User: The target is an RNA-binding protein from Natrialbaceae, possibly just one domain of it.

Target sequence: MRSLAVSPDDVVNAYIYTQENPGEAVLRVTPPFHGRMRARLHVYRVDDTHMTGALHIRPAELIADDVVDAYPRLEDTVETSVDETDTERLRERHADSHEQWRESAMTAIVETITLETPAGPQQVSIKRLG

Starting nanobody, numbered sequentially along the chain: QVQLVESGGGLVQPGGSLRLSCAASGFTLEDSAQYWVRQAPGKGPEWLSHMGIDASWVKYTDSVKGRFTISRDNAKNTLYLQMNSLKPDDTAVYYCVAFDTIGNPAYYWGQGTQVTVSS

Here is the predicted structure of the unmutated complex.
Amino acid sequence: MRSLAVSPDDVVNAYIYTQENPGEAVLRVTPPFHGRMRARLHVYRVDDTHMTGALHIRPAELIADDVVDAYPRLEDTVETSVDETDTERLRERHADSHEQWRESAMTAIVETITLETPAGPQQVSIKRLG
Amino acid sequence: QVQLVESGGGLVQPGGSLRLSCAASGFTLEDSAQYWVRQAPGKGPEWLSHMGIDASWVKYTDSVKGRFTISRDNAKNTLYLQMNSLKPDDTAVYYCVAFDTIGNPAYYWGQGTQVTVSS
């Protein structure tokens, strides 16, 4: 596998999912593997990779680290609010921060990753769809 | 149309209990993450609890841990906050919040329900 095509929407939505829920949204690549593959958003309850041979890529690996680290969690927005902030203003501020983060993340997809494959680690080029 | 409606607030004595309900319409709570947030008079907002799509994945702020329990009834599309051992400091407007984590990410907020803890 030399290149992996991803939708930026899929990557960003998978990441948001993992921030609101533990560890169950990934970009999935199914065999047979060849030089140009596509990863798709996959939400799961039961990990079947041992049966299917599929590869799961954590969305955090596909977004620049500084953008990942800047995800605006509601808990943090609430905790940094001043005593005089009402909930309507809090709601608007958090929605704006989340939208701005999403726009930033859509443009911060990494250019390469290292995949762990049965044949060992491989560097793969990321191609952005759309 | 998406709507969250809180209920179950009221006046209760210290040490008492209340259960807040948050009925959702226009979307499925089972497909979203949920929060409870409160705002006491003269104070900033405080997040209390966060439940993921998996209802066994929950977090609480320290001030309510052990006293409050978030839960969800998927058949009724309703979120709950069971509040035990209530204190005057728990007096606040309580809001439920849902975040759609699939499709078009968006936060939905209820209008709030008043809880007053006083002798």
């Amino acid at each position: 596998m030399r290149s992996l095509a991803v939708s930026p929407d899929d990557v960003v939505n998978a990441y948001i999912y993992t921030q609101e829920n533990p560890g169950e949204a990934v970009l999935r690549v199914t065999p047979p593997f060849h030089g140009r593959m596509r990863a798709r958003l996959h939400v799961y309850r039961v990990d079947d990779t041992h049966m299917t041979g599929a590869l799961h890529i954590r969305p955090a690996e596909l977004i620049a680290d500084d953008v990942v680290d800047a995800y605006p969690r509601l808990e943090d927005t609430v905790e940094t609010s001043v005593d005089e902030t009402d909930t309507e203003r809090l709601r608007e501020r958090h929605a704006d921060s989340h939208e701005q983060w999403r726009e930033s993340a859509m443009t911060a997809i990494v250019e390469t990753i290292t995949l762990e494959t049965p044949a060992g680690p491989q560097q793969v080029s990321i191609k952005r769809l759309g | 149309q998406v709507q969250l409606v809180e209920s179950g607030g009221g006046l209760v004595q210290p040490g008492g209990s209340l259960r807040l309900s948050c009925a959702a319409s226009g979307f499925t709570l089972e497909d979203s993450a949920q929060y409870w947030v409160r705002q006491a008079p003269g104070k900033g907002p405080e997040w209390l609890s966060h439940m993921g799509i998996d209802a066994s994945w929950v977090k609480y702020t320290d001030s309510v841990k052990g006293r409050f329990t978030i839960s969800r009834d998927n058949a009724k599309n309703t979120l709950y906050l069971q509040m035990n051992s209530l204190k005057p400091d728990d007096t606040a407007v309580y809001y439920c919040v849902a975040f759609d984590t699939i499709g078009n990410p968006a936060y939905y907020w209820g209008q709030g329900t008043q809880v007053t803890v006083s002798s």

All structures and binding effects here are computed predictions, with nothing measured.

For the first step, is the Y35T+G52T+Y107L variant a weaker or stronger partner for the target?

Model: Much weaker, the predictions say. In the starting binder, Tyr35 in CDR1 hydrogen-bonds to target Glu20 and rests against Leu74, while Gly52 in CDR2 grazes Glu20 and Asn21. Tyr107 in CDR3 lies against target Leu74, His94 and His98, hydrogen-bonding to His94. The variant has no reliable placement, so the blame can't be divided among its mutations.

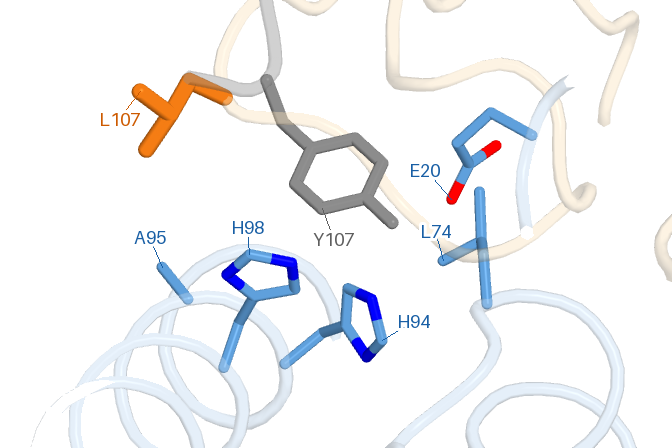
Y107L laid onto the earlier design's pose near target Glu20, Leu74, His94 and His98, with the old side chain gray, the new one orange and target residues blue. These views use one predicted model apiece and draw its polar contacts as dashes; the discussion ignores those that don't recur across predictions.

User: Would W57P make the binder better?

Model: Probably not; it is predicted to be worse. Trp57 in CDR2 leans on target Pro22, and proline keeps that contact. It offers much less surface, though, and restricts the backbone, either of which could explain the loss.

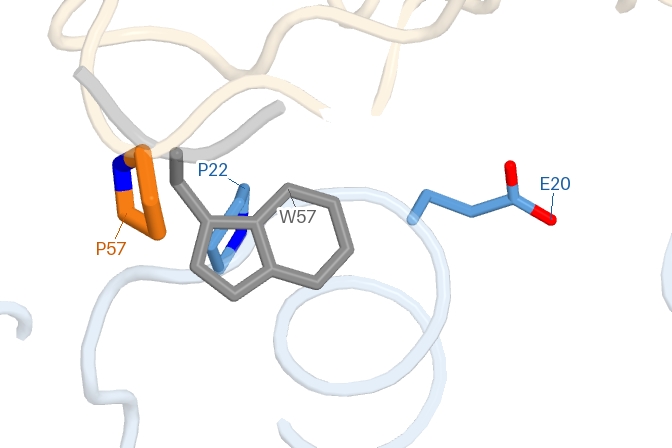
W57P with target Glu20 and Pro22.

User: True or false: the I102R variant binds the target less tightly than the running best does.

Model: False; predicted binding is roughly equal. Neither isoleucine nor arginine at this CDR3 position makes a lasting target contact, so the new charge seems to find no partner. The starting design remains the running best.

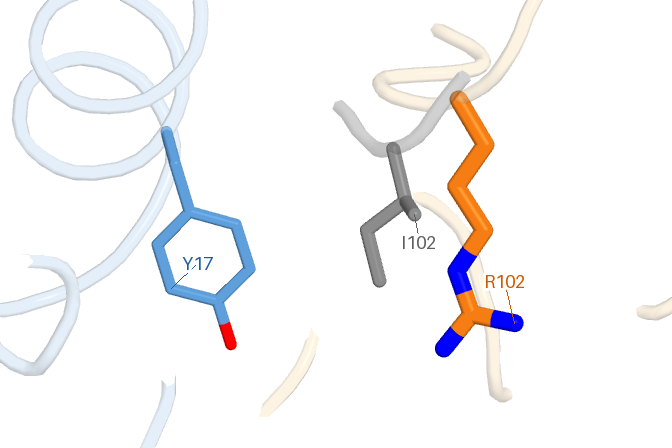
I102R with target Tyr17.

User: Any binding penalty from G52A+I102D+Y107D?

Model: Yes, a large predicted penalty, and the complex has no dependable pose. The binder loses the Tyr107 ring and gains a methyl group at position 52, close to target Glu20 and Asn21. The added negative charges may also suit this acidic target poorly, but none of these effects is isolated.

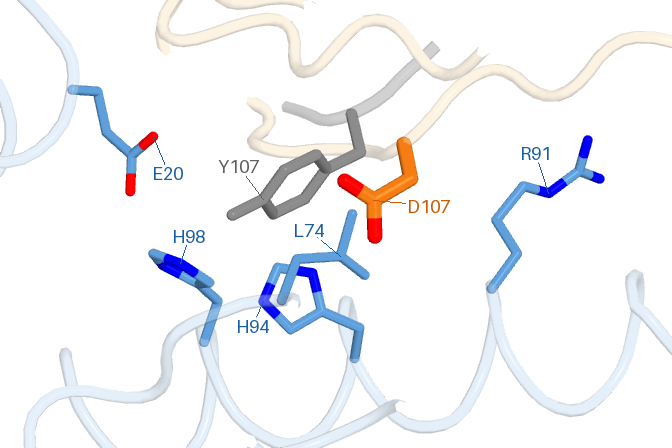
Y107D with target Glu20, Leu74, His94 and His98.

User: Should G52D+T101S+Y107Q be considered a gain-of-binding variant?

Model: No, it is predicted to lose a great deal, again without a trustworthy pose. Binder Thr101 in CDR3 sits against target Tyr17 and Glu20, and serine lacks its methyl group. Asp52 could repel that same glutamate. Every large loss so far changes both Gly52 and Tyr107 of the binder, so either or both may matter.

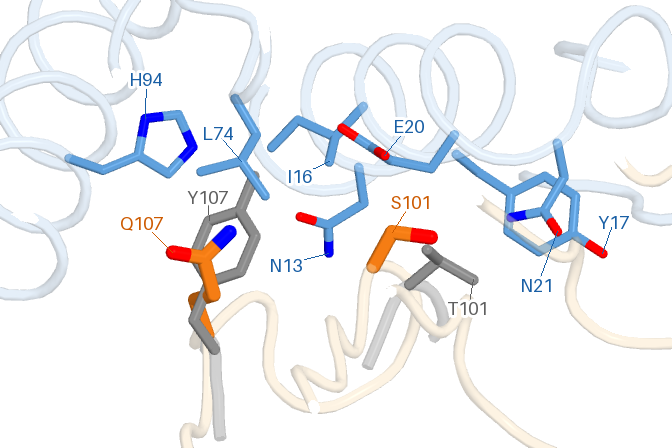
Y107Q+T101S with target Tyr17, Glu20, Leu74 and His94.

User: Does I53N give the target a weaker or stronger partner?

Model: Stronger, it appears from the prediction. Ile53 in CDR2 presses against target Tyr17 and Asn21, with a backbone hydrogen bond to Asn21. Asparagine keeps the Asn21 contacts and hydrogen-bonds to Tyr17, while neighbouring binder Asp54 settles against target Pro22. A small amide seems to suit these polar side chains better than a hydrocarbon does. This becomes the running best.

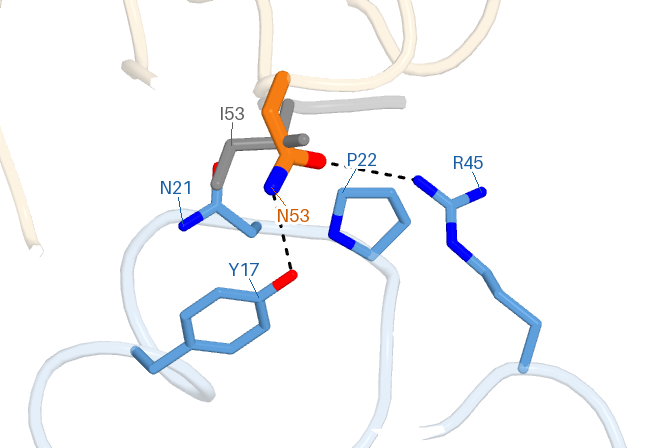
I53N with target Tyr17, Asn21 and Pro22.

User: Would F99A improve the binder?

Model: Probably, yes; predicted binding improves. Phe99 in CDR3 touches target Ile16, Glu20 and His98, whereas alanine reaches only Glu20. However, binder Tyr35 and Tyr107 now pack against Glu20, and framework Trp47 meets target Glu79, although Tyr107 gives up its hydrogen bond to His94. Removing the ring may let its neighbours fit more closely. F99A joins I53N in the running best.

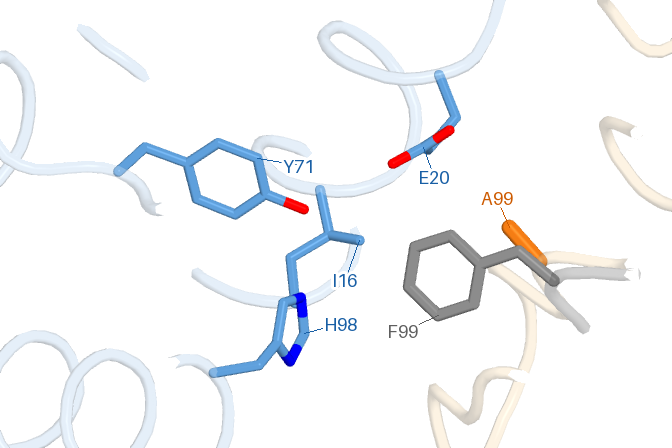
F99A with target Ile16, Glu20 and His98.

User: True or false: the A33S+G103R+Y107T variant binds less tightly than the running best.

Model: True, far less tightly in the prediction. Binder Ala33 in CDR1 sits against target Glu20, and the Gly103 backbone in CDR3 hydrogen-bonds to target Asn13; their replacements make only glancing contact. Binder Tyr107 spans target Glu20, Leu74, His94 and His98, while threonine merely brushes Arg91 and His94. Framework Gln39 also loses its hydrogen bonds to the backbone of target Thr85 and Thr87. The missing ring is a plausible cause, but is not tested alone.

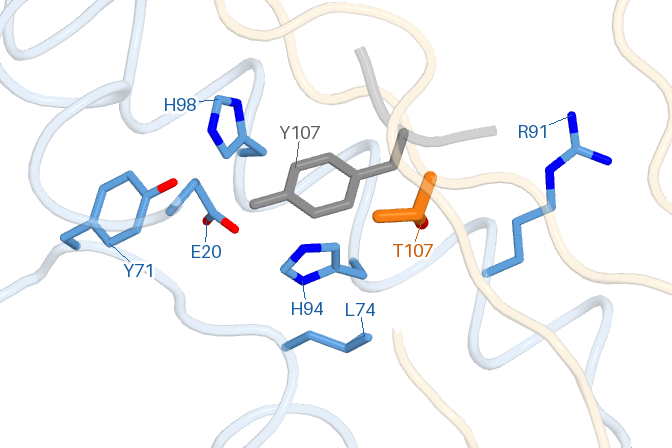
Y107T with target Glu20, Leu74, Arg91, His94 and His98.

User: Is there a binding penalty from D100E+I102L+Y107W?

Model: None; it's a predicted bonus. Binder Trp107 covers the same target residues as tyrosine, with a broader ring but without the hydrogen bond to Glu20. Binder Ile102, which by now touches target Tyr17, becomes a leucine that also reaches Val43. Position 100 in CDR3 has no stable contact before or after. Better nonpolar packing probably explains the gain, though no single mutation can be credited. All three enter the running best.

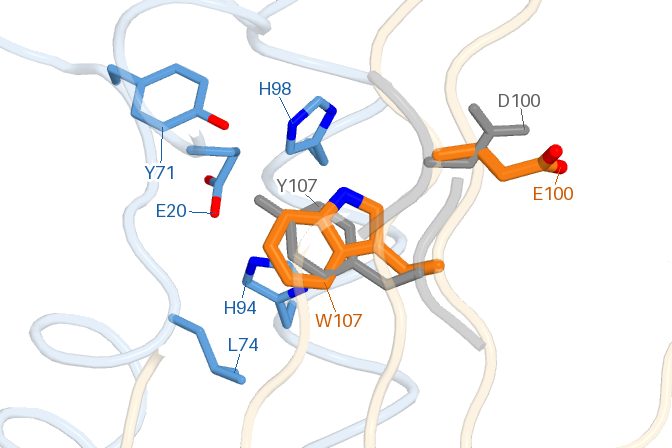
Y107W+D100E with target Glu20, Leu74, His94 and His98.

User: Does G52I count as a gain-of-binding variant?

Model: No, it loses heavily in the prediction. Binder Gly52 skims target Glu20, Asn21 and Pro22. Isoleucine presses on Asn21, while binder His50 loses its hydrogen bonds to target Glu20 and Glu75, and Trp47 its bond to Glu79. There may be no room for a side chain here, which would also fit the earlier variants carrying threonine, alanine or aspartate.

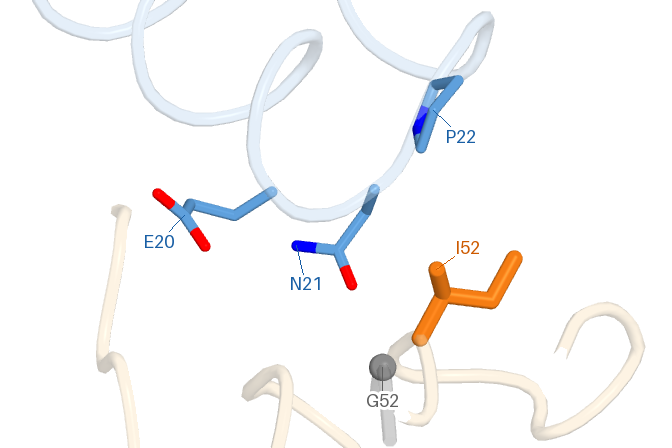
G52I with target Glu20, Asn21 and Pro22.

User: Is the H50N+L102M+P105L variant a weaker or stronger partner?

Model: Far weaker, it appears from the modelling. Binder His50 in CDR2 hydrogen-bonds to target Glu20 and Glu75, but the shorter asparagine hardly reaches Glu20. Binder Met102 keeps target Tyr17 and trades Val43 for Leu41. Binder Pro105 in CDR3 rests on target Asn13 and Ile16, whereas leucine meets target Arg102 instead. Binder Gln39 also slips from target Thr85 and Thr87 to Glu84, suggesting that the mutations together shift the whole nanobody.

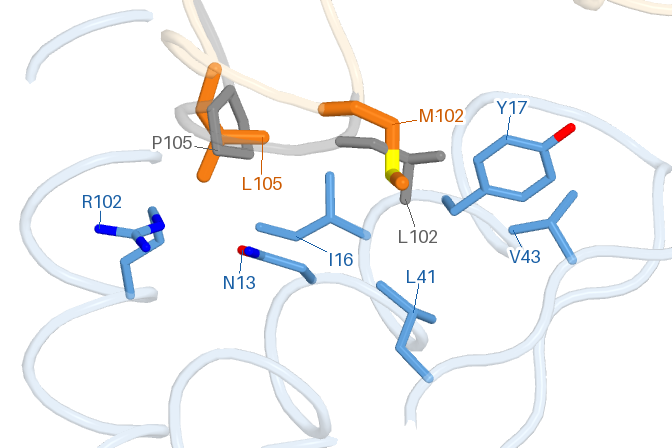
L102M+P105L with target Asn13, Ile16, Tyr17, Leu41, Val43 and Arg102.

User: Would Y35F+N53Q+W57M make a better binder?

Model: Probably not; it looks much worse in the prediction. Binder Phe35 keeps target Leu74 but lacks the hydroxyl that bonds to Glu20. Gln53 still touches target Tyr17, yet the longer amide no longer hydrogen-bonds to it. Met57 retains target Pro22 but loses the Glu20 contact that Trp57 has in the running best. Binder Gln39 slips again, and each mutation's share is unclear.

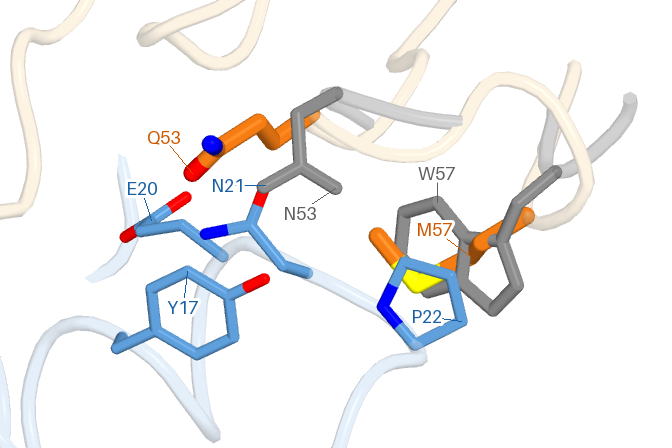
N53Q+W57M with target Tyr17, Glu20, Asn21 and Pro22.

User: True or false: N53F leaves the binder holding the target less tightly than the running best does.

Model: True, it is predicted to bind less tightly. The ring spreads over target Tyr17, Asn21, Pro22 and Arg45 and keeps the backbone bond to Asn21. But the hydrogen bond to Tyr17 disappears, and binder Asp54 leaves Pro22. A well-placed polar group seems worth more here than extra surface.

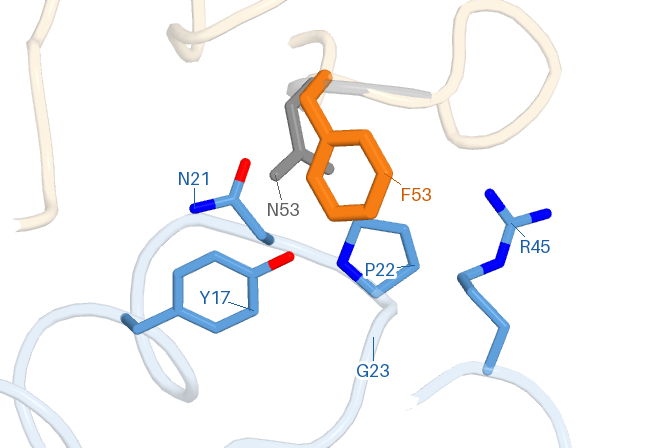
N53F with target Tyr17, Asn21, Pro22 and Arg45.

User: Any penalty from P105L alone?

Model: Yes, a predicted penalty. Leucine keeps proline's contacts with target Asn13 and Ile16 and adds target Arg102. Nearby, however, binder Thr101 leaves Ile16, and Gly103 loses its backbone bond to Asn13. Proline's rigid ring may hold CDR3 in the shape those contacts need.

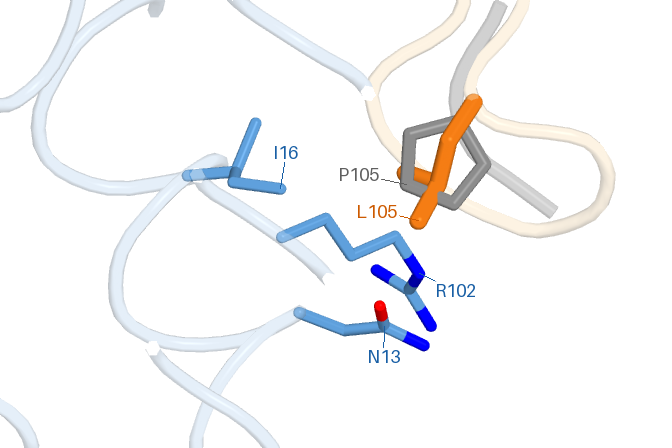
P105L with target Asn13, Ile16 and Arg102.

User: Should Y35F+L102M+G103N be considered a gain-of-binding variant?

Model: No, predicted binding is about neutral, and the running best stays. Binder Phe35 keeps target Leu74, and Met102 keeps Tyr17 and Val43. Yet hydrogen bonds vanish from binder position 35 to target Glu20, from 103 to Asn13, from His50 to Glu20 and Glu75, and from Trp47 to Glu79. The contacts don't explain why this costs so little, and they caution against blaming those same bonds alone for earlier losses.

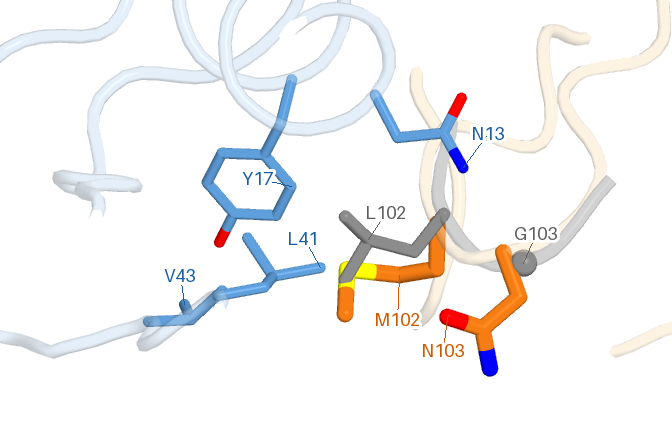
L102M+G103N with target Asn13, Tyr17, Leu41 and Val43.

User: Is N53Y+W57I+P105M a weaker or stronger partner for the target?

Model: Much weaker, by the prediction. Binder Tyr53 touches target Tyr17 without asparagine's hydrogen bond, and Ile57 keeps Pro22 but loses Glu20. Met105 still meets target Asn13 and Ile16, though it lacks proline's rigidity. Binder Gln39 again slides to target Glu84. Other substitutions at each of these positions hurt on their own, so the costs may add up.

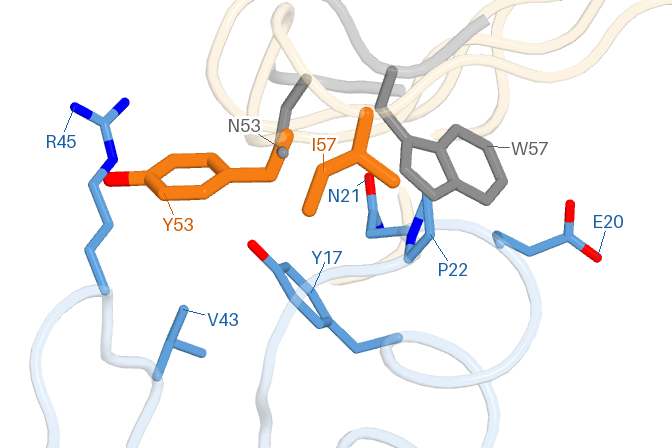
N53Y+W57I with target Tyr17, Glu20, Asn21 and Pro22.

User: Would Y35D make the binder better?

Model: Probably not; it is predicted to be worse. Aspartate still touches target Leu74 but loses the hydrogen bond to Glu20. Binder Gln39 also lets go of target Thr87, and Trp47 loses its bond to Glu79. Since phenylalanine is tolerated in one combination, the likelier causes are the missing ring and a negative charge near target Glu20 and Glu75.

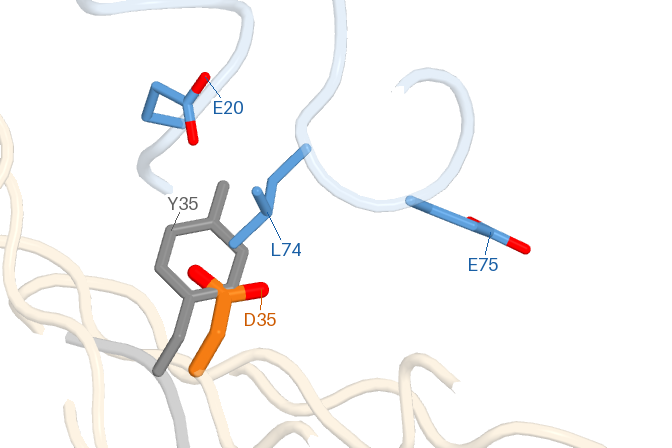
Y35D with target Glu20, Leu74 and Glu75.

User: Which design is best overall, and what does this target want from a binder?

Model: The best carries I53N+F99A+D100E+I102L+Y107W. It is predicted to bind far better than the start, with a confidently modelled interface.

Final sequence: QVQLVESGGGLVQPGGSLRLSCAASGFTLEDSAQYWVRQAPGKGPEWLSHMGNDASWVKYTDSVKGRFTISRDNAKNTLYLQMNSLKPDDTAVYYCVAAETLGNPAWYWGQGTQVTVSS

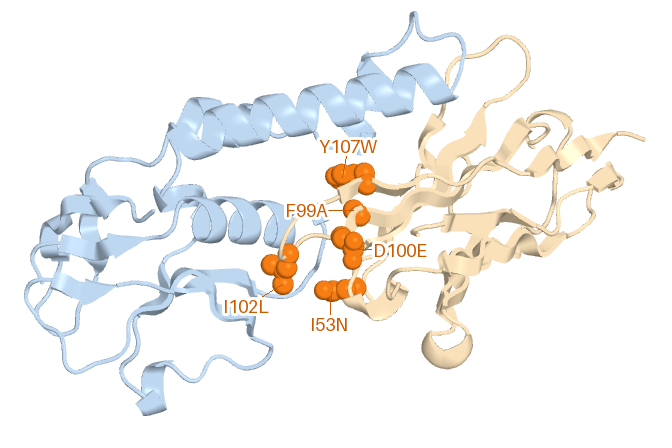
The whole final complex, with the target pale blue, the binder pale orange and side chains that differ from the start as orange spheres.

The predictions favor a binder that surrounds target Glu20 with aromatic and polar side chains. That means a ring at binder position 35, against target Leu74, and a large aromatic at 107, against Leu74, His94 and His98. Tryptophan serves at 107 in the best design, while every variant with a non-aromatic residue there fares badly, always alongside other mutations.

In CDR2, they favor keeping His50 near target Glu20 and Glu75, glycine at 52, asparagine at 53 to hydrogen-bond with target Tyr17, and tryptophan at 57 against target Pro22. In CDR3, they favor alanine over phenylalanine at 99 and proline at 105, with leucine or methionine fitting at 102 against target Tyr17 and Val43.

The framework contributes too: binder Gln39 bonds to target Thr85 and Thr87, Trp47 lies against Glu75 and Val78, and Trp109 against Leu74, Leu90 and Arg91. These are not mutated, but several large predicted losses coincide with Gln39 slipping.

The predictions argue against any side chain at binder position 52, bulky or hydrophobic residues at 53, replacing Trp57 or Pro105, and an acidic residue at 35, beside the target's glutamates.